The site on this bacterial DUF4160 domain-containing protein poses a problem of mixed chemistry. Isoleucine, valine, leucine and aromatic side chains lie along a helix and the strands beside it, interspersed with glutamates, amides and a lysine. A binder has to cover the nonpolar surface while leaving those polar groups either a partner or access to water.

The target sequence is: MPKLYEYFGLIVLFYSNEHEPIHVHGKYQGAESKAEIIIDNGEIADIHYFSLRGKRPMDSKKLKDFKIIVEYFAEEIVQSWIDYFVLHKPVATTKNTQKIRQV

The starting design, a helical minibinder of 90 residues, is: HSPAEEAEAKKERLMKDIRLLMRILNSVEDHFEEELANSSDRRKRRAYREILRKTRRLKRKVRAVKPGDQEARKQAREEFFALIRFIMSQ

Structure prediction before any mutation:
Amino acid sequence: MPKLYEYFGLIVLFYSNEHEPIHVHGKYQGAESKAEIIIDNGEIADIHYFSLRGKRPMDSKKLKDFKIIVEYFAEEIVQSWIDYFVLHKPVATTKNTQKIRQV
Amino acid sequence: HSPAEEAEAKKERLMKDIRLLMRILNSVEDHFEEELANSSDRRKRRAYREILRKTRRLKRKVRAVKPGDQEARKQAREEFFALIRFIMSQ
Repeated sequence: MPKLYEYFGLIVLFYSNEHEPIHVHGKYQGAESKAEIIIDNGEIADIHYFSLRGKRPMDSKKLKDFKIIVEYFAEEIVQSWIDYFVLHKPVATTKNTQKIRQV
Repeated sequence: HSPAEEAEAKKERLMKDIRLLMRILNSVEDHFEEELANSSDRRKRRAYREILRKTRRLKRKVRAVKPGDQEARKQAREEFFALIRFIMSQ
């Protein structure tokens, strides 16, 4: 269960995820969401977000933060997924102490 | 940002992307060289050799990508994900 990012109390991590679609989980104070990253023709084509059965959904503010961090780091998440699940290499946690601004 | 600043930023993102592809491909090569060296299973050895052949071929293509050549970058990324899917199917 490697932790990829910490962002103002939001934790972004992999669970067991050995198959596409590539997905990450966001956790914040007991709330949880999932993002699925869709690769098509070698590019990130879309990112889909889900609540989880039996888990409290993120409020709209925290869900927005989750979307921001996932979209900002989308390419790096894909590469970390390859490192961890395909190459069996450890992945480091990135701690963000500054607010990420949307473009 | 001026058009010149946008063009330079685009080149920088392209080269960052290419460097990351090469880093991953080097890791793939190292991993499967070790797997091949440690395996006596004929079927596994055949798969590892094919993975290495494809990886080395793609590394040569990635090295040849010129700054600003977006089409070559896109093709290299497509081949990269095809390689990853091939590895996972073994």

All structures and binding effects described here are computed predictions, not measurements. Each round alters the parent, meaning the best design so far, and is judged against it.

Round 1 pairs V28M with R43K, and predicted affinity is lower than the parent's. Val28, on binder helix 1, rests against the target's Leu87, while Arg43, on binder helix 2, has no stable contact. The variant cannot be placed on the target with confidence. A long, flexible methionine may fit less well than a compact valine, but the two substitutions are not tested separately. Neither is kept.

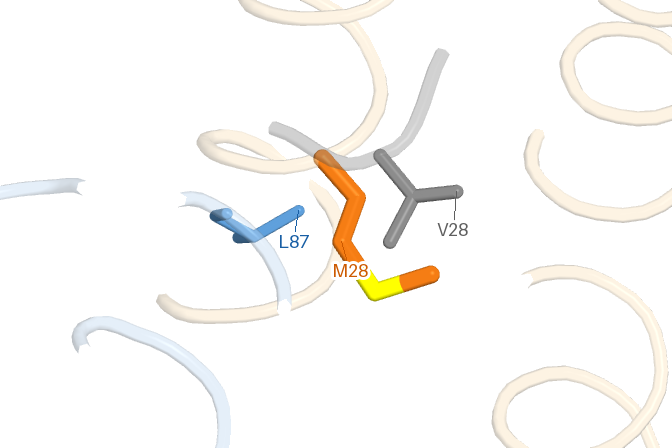
V28M is shown beside target Leu87, with the old side chain in gray, the new one in orange and the target residue in blue. Throughout, dashed lines are the polar contacts of just the one model drawn; the text follows the consensus of the predictions, so the two can differ.

Round 2 tries F81V, which is predicted to underperform the parent. From binder helix 3, Phe81 reaches the target's Ile39, Gly42 and Val78, spanning strand, loop and helix. Valine is also nonpolar but is probably too short to cover that surface, although no reliable model of the complex emerges to confirm this. Phenylalanine stays.

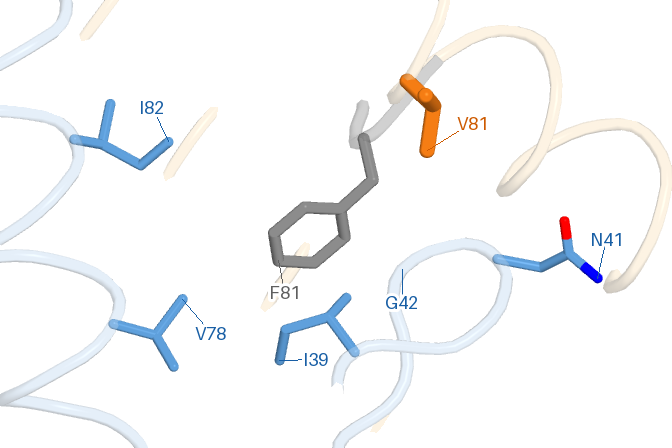
F81V is shown with target Ile39, Asn41, Gly42, Val78 and Ile82.

In round 3, the S27V substitution reduces predicted affinity. Ser27, on binder helix 1, forms a hydrogen bond with the target's Lys89. Valine has no hydroxyl to make that bond, which may account for the loss, but how the variant sits on the target is uncertain. It is set aside.

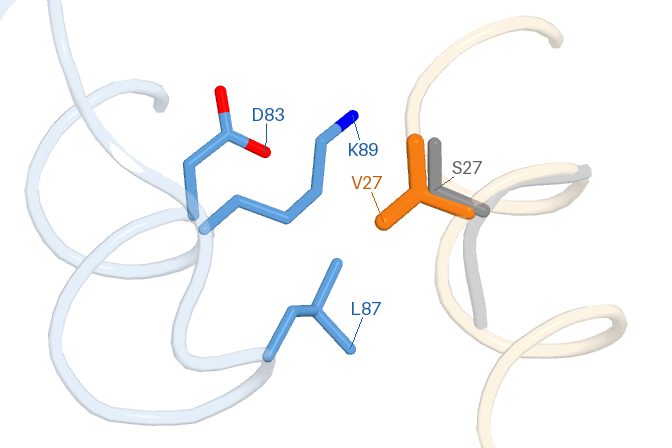
S27V is laid onto the parent's pose, near target Asp83, Leu87 and Lys89.

Round 4 tests S27L, and the computed strength of binding shrinks. Leucine suits a helix better than valine does, yet it is equally unable to hydrogen-bond to the target's Lys89, and the binding geometry is again unresolved. The two results suggest that this polar spot is a poor place for a hydrocarbon side chain. The starting design remains the parent.

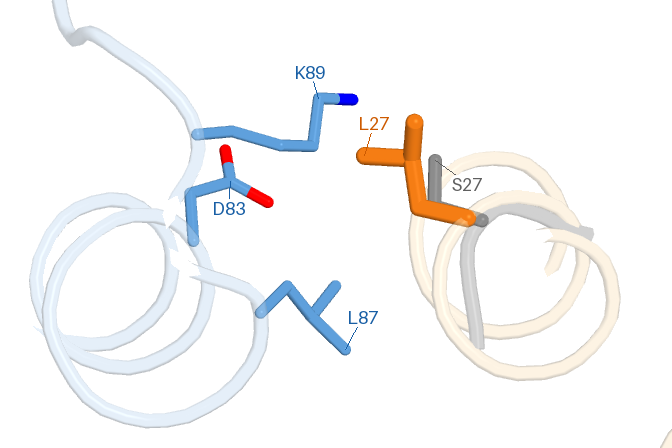
S27L is overlaid on the parent's pose, with target Asp83, Leu87 and Lys89.

Round 5 combines D17G and R77W, and predicted binding moves sharply upward. Arg77, on binder helix 3, forms salt bridges with the target's Glu43 and Glu75 and a hydrogen bond to the backbone of its Gly42. Tryptophan gives up the salt bridges, retains the backbone bond and lays its ring against target Ile39 and Gly42. Position 17, on binder helix 1, makes no lasting contact as either aspartate or glycine.

The binder also shifts. Its Leu20 moves from target Gln79 to Glu75, its Ile24 gains target Ile82, and its Phe81 gains target Glu20, while its Arg73 and Glu78 let go of target Glu43 and Asn41, respectively. Exchanging solvent-exposed charge pairs for nonpolar packing is a plausible source of the gain, but the contribution of the glycine cannot be separated out. Both substitutions pass into the new parent.

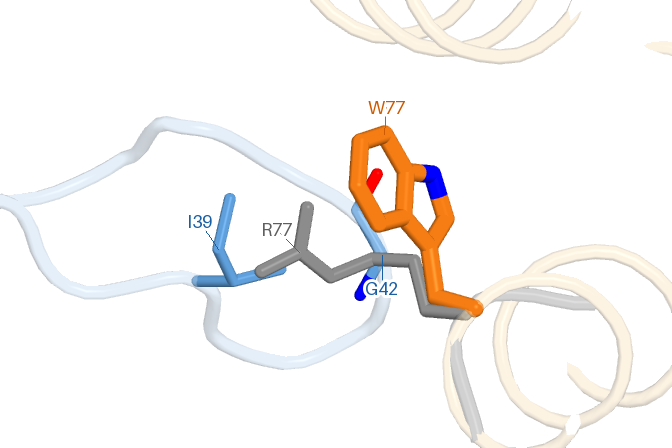
R77W is shown against target Ile39 and Gly42, with the old binder laid onto the new pose.

With H31F and M88N in round 6, affinity is expected to decrease. On binder helix 1, position 31 touches the target's Leu87 as either histidine or phenylalanine. The clearer change is on binder helix 3, where Met88 lies against target Glu18 and Val86, whereas asparagine only grazes those residues and target Phe85. A short amide probably covers this patch poorly, though either substitution could be responsible. Both are dropped.

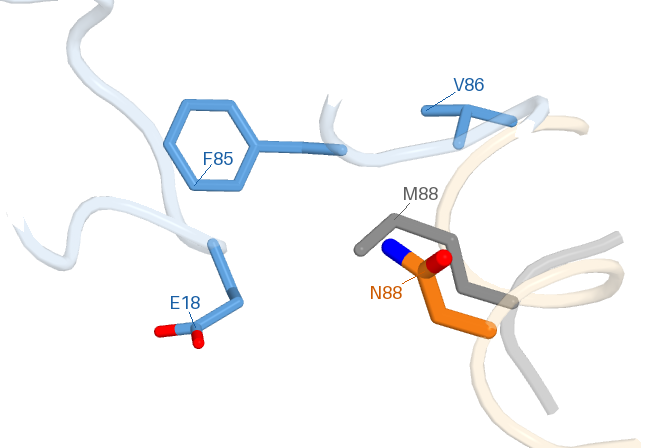
M88N is shown with target Glu18, Phe85 and Val86.

Round 7 makes I84F, and modelled affinity is far lower than the parent's. Ile84, on binder helix 3, sits against the target's Ile82 and Val86. Phenylalanine keeps Val86 but leaves Ile82 for target Glu20 and Trp81, and binder Arg73 picks up target Gly42. The ring appears too large for the space that isoleucine fills, and its new contacts do not seem to compensate. Isoleucine is retained.

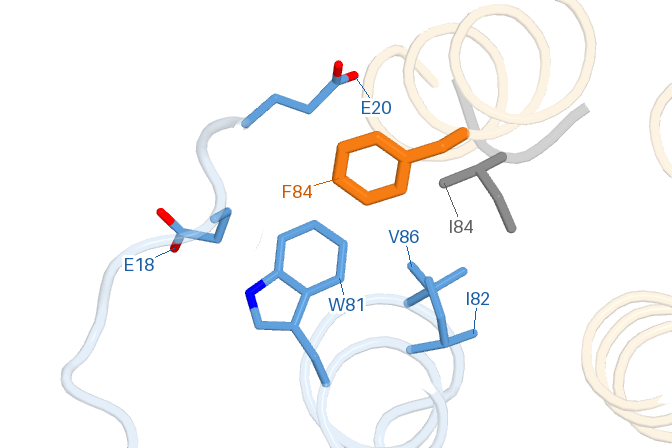
I84F is shown among target Glu18, Glu20, Trp81, Ile82 and Val86.

Round 8 introduces H31W, which underperforms the parent in the predictions. The binder's His31 contacts target Leu87, and tryptophan keeps that contact while also reaching target Lys89. The contacts do not explain the decline; the larger ring may simply be harder to accommodate. The parent is unchanged.

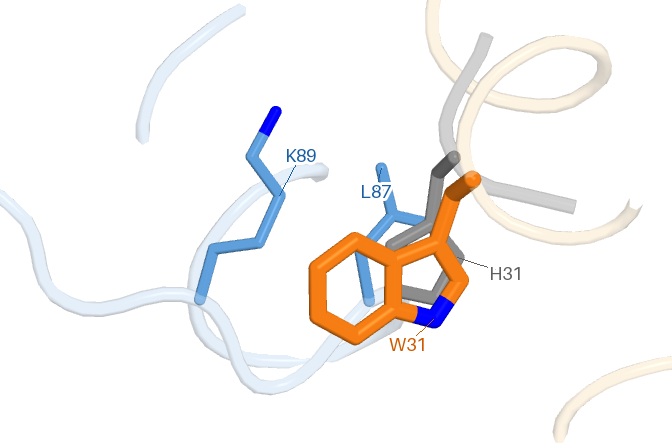
H31W is shown beside target Leu87 and Lys89.

In round 9, L20K and R23H together greatly reduce predicted affinity. On binder helix 1, Leu20 leans on the target's Glu75, and Arg23 brushes target Glu75 and Gln79. The new lysine only skims those two residues, forming no salt bridge, and the histidine has no consistent contact. Across the interface, binder Trp77 gains target Asn41 but loses Ile39 and the bond to Gly42, and binder Ile84 loses target Ile82. The pair seems to unsettle the packing of helix 3 as well as helix 1, and it is not carried forward.

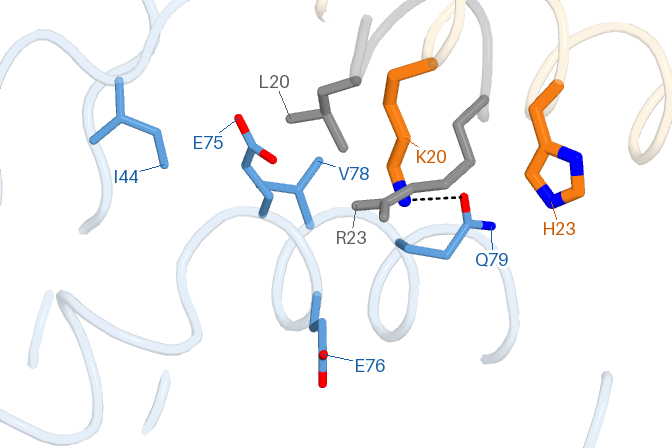
L20K and R23H are shown with target Ile44, Glu75, Glu76, Val78 and Gln79.

For I24L, in round 10, the predicted strength of binding grows by a large margin. Ile24, on binder helix 1, contacts the target's Gln79 and Ile82, and leucine holds both while adding target Val78. The two side chains are isomers, so the likely cause is shape: leucine branches farther from the backbone and can place its methyl groups differently against the target helix. Binder Trp77 loses its hydrogen bond to target Gly42, which suggests that bond is dispensable. This variant becomes the parent.

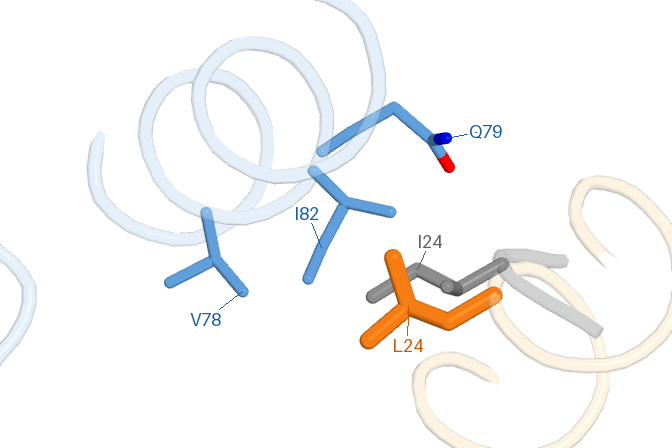
I24L is shown against target Val78, Gln79 and Ile82.

Round 11 brings H31V and I84L, and computed binding turns steeply downward. Binder position 31 touches target Leu87 and Lys89 both before and after, and binder position 84 likewise keeps target Ile82 and Val86. Unchanged partners offer no explanation, and neither substitution is isolated. Finer details of shape may matter at one or both positions, so the parent keeps His31 and Ile84.

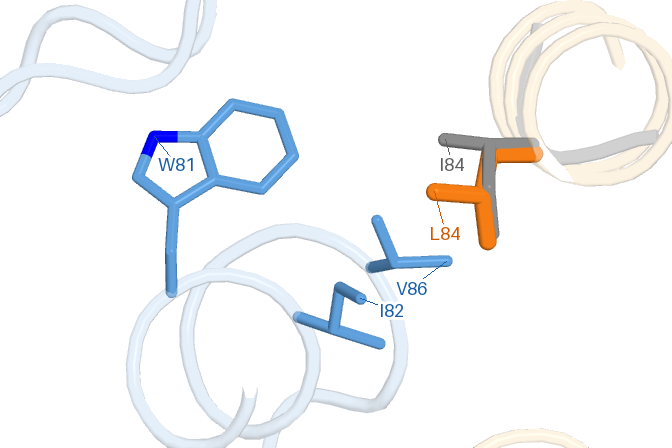
I84L is shown with target Trp81, Ile82 and Val86.

With E8K and Q70E in round 12, affinity is expected to stay put. Position 8, on binder helix 1, has no steady partner on the target with either charge. Gln70, on binder helix 3, touches and hydrogen-bonds to the target's Asn41; glutamate keeps the touch and loses the bond. That bond is apparently worth little, unless the two substitutions offset each other. Neither is adopted.

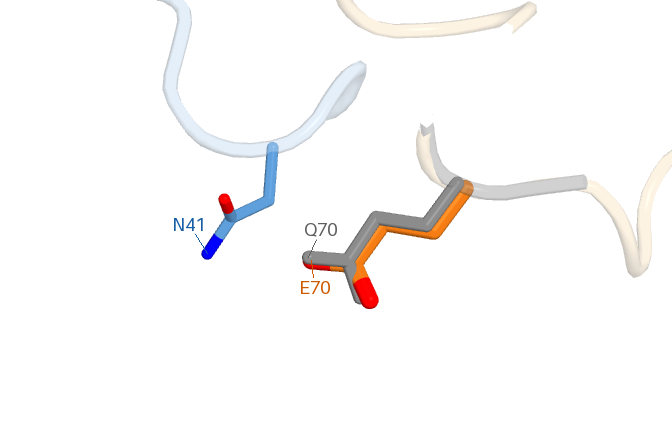
Q70E is shown next to target Asn41.

Round 13 tests L14F, and predicted affinity is similar to the parent's. Leu14, on binder helix 1, rests on the target's Glu43, whereas phenylalanine finds no regular contact. Binder Arg73 gains target Gly42 and a salt bridge to Glu43, and binder Lys74 meets target Asn41. Meanwhile the binder's Leu24 and Gln70 lose their packing against target Ile82 and Asn41, respectively. These exchanges may roughly cancel, and leucine stays.

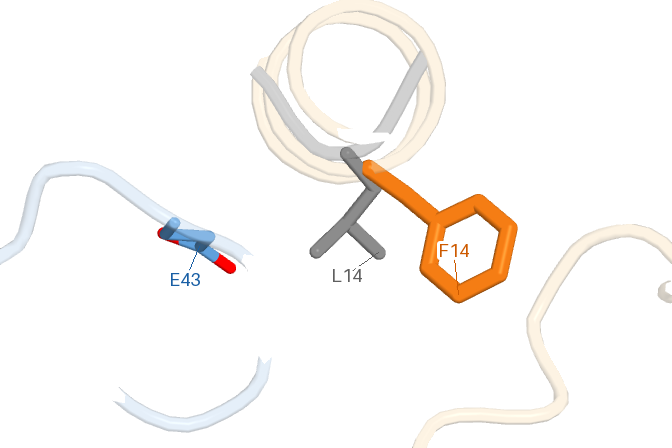
L14F is shown near target Glu43.

Round 14 joins L24F with H31Y, a pair predicted to fall far short of the parent. At binder position 24, phenylalanine meets the same target residues as leucine: Val78, Gln79 and Ile82. At position 31, tyrosine keeps target Leu87 and bonds to its backbone, but gives up target Lys89. Binder Ile84 slips from target Ile82 to Trp81, and binder Arg73 replaces Gln70 in packing against target Asn41. The added bulk may push the binder out of its close fit, although the cost cannot be assigned to either ring. Both are discarded.

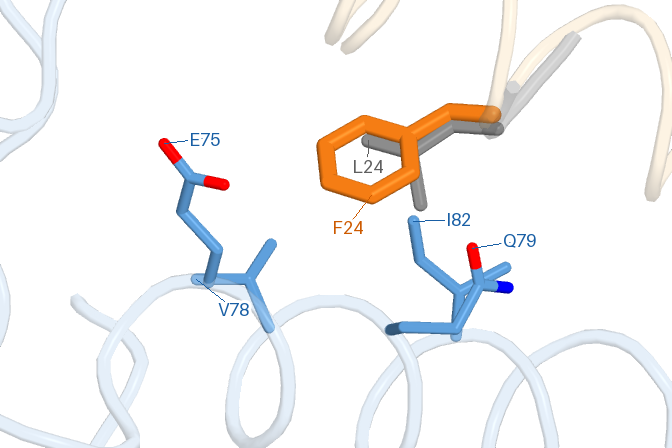
L24F is shown with target Glu75, Val78, Gln79 and Ile82.

In round 15, V28F and F81M strongly reduce modelled affinity. The binder's Val28 only lightly touches target Ile82 and Leu87 in this parent, and phenylalanine engages both more fully. The binder's Phe81, however, covers target Ile22 and Ile39, and methionine leaves them for target Glu20. Binder Gln70 also loses its packing against target Asn41. Losing the ring at 81 is a reasonable suspect given round 2, but crowding at 28 would be consistent with round 1. The parent stands.

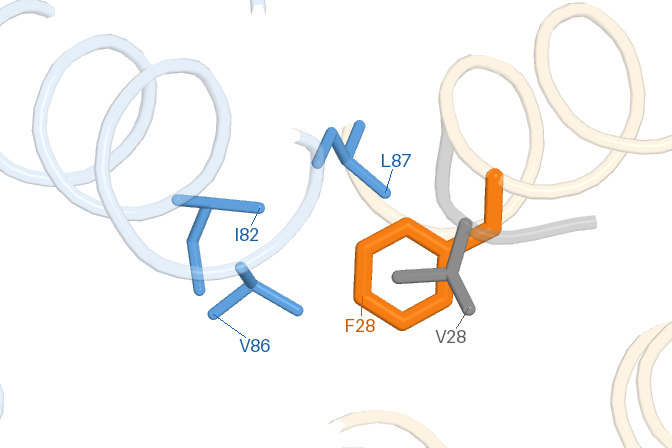
V28F is shown beside target Ile82, Val86 and Leu87.

For S27H, in round 16, the predicted strength of binding shrinks. The binder's Ser27 now hydrogen-bonds to target Gln79, while histidine bonds to and rests against target Asp83 instead. Binder Trp77 regains its bond to the backbone of target Gly42, but binder Leu24 loses target Ile82. Since valine, leucine and histidine all rank below serine, the position probably favors small size along with polarity. Serine is kept.

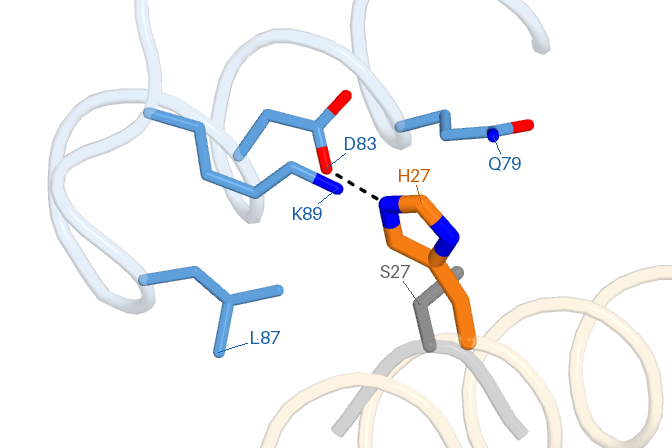
S27H is shown with target Gln79, Asp83, Leu87 and Lys89.

Round 17 makes W77N, and predicted binding shows no clear movement either way. Asparagine gives up the tryptophan's contact with target Ile39 and settles along target Asp40, Asn41 and Gly42, bonding to the Gly42 backbone. Binder Leu21 also reaches that glycine, and binder Arg73 and the backbone of Lys74 engage target Asn41. In exchange, the binder's Leu24, Gln70 and Phe81 lose packing against target Ile82, Asn41 and Ile22, respectively. A small amide fitted to the loop seems able to stand in for the large ring, but with no advantage the parent keeps tryptophan.

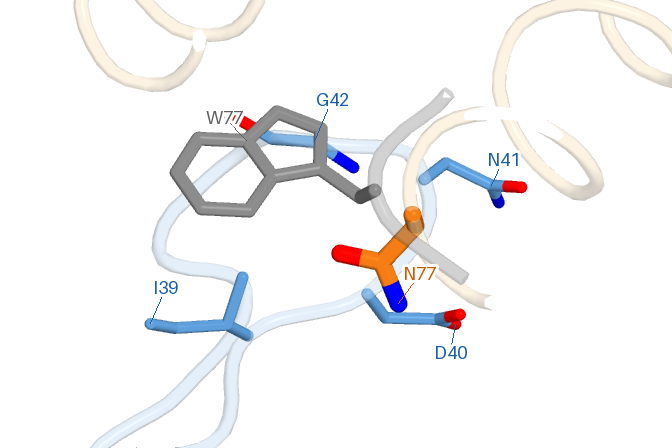
W77N is shown with target Ile39, Asp40, Asn41 and Gly42.

The best design of the series is the round 10 variant, which carries D17G, I24L and R77W. It is predicted to bind far better than the starting design, and its interface is modelled with confidence.

Its sequence is: HSPAEEAEAKKERLMKGIRLLMRLLNSVEDHFEEELANSSDRRKRRAYREILRKTRRLKRKVRAVKPGDQEARKQAWEEFFALIRFIMSQ

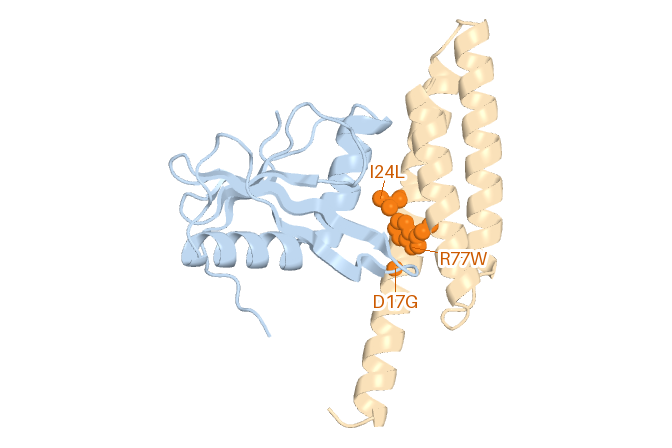
The whole final complex is shown with the target in pale blue, the binder in pale orange and the side chains that differ from the start as orange spheres.

For this target, the predictions favor a closely fitted nonpolar core supplied by binder helices 1 and 3. Leucine at 24 suits target Val78, Gln79 and Ile82, and isoleucine at 84 suits target Ile82 and Val86. Phenylalanine at 81 covers target Ile22 and Ile39. The binder's Met88 extends this surface, as do its Phe32, Phe80 and Ile87, though those three are never varied. At 77, beside the target's Gly42 loop, tryptophan and asparagine serve about equally; their apparent advantage over arginine rests on a round that also introduces Gly17.

Around that core, the predictions favor a small hydrogen-bonding serine at binder position 27, and support keeping Leu20, Val28 and His31. The binder's Arg13 and Arg85 pair with target Glu43 and Glu20 in the model, though their value is untested, while binder positions 8, 14 and 70 appear tolerant of the changes tried. The predictions argue against shrinking 81 to valine, enlarging 27, or placing phenylalanine at 84 or tryptophan at 31, and the paired rounds advise caution over extra bulk at 24 and 28. On this surface, matching side-chain shape is expected to help more than simply adding size.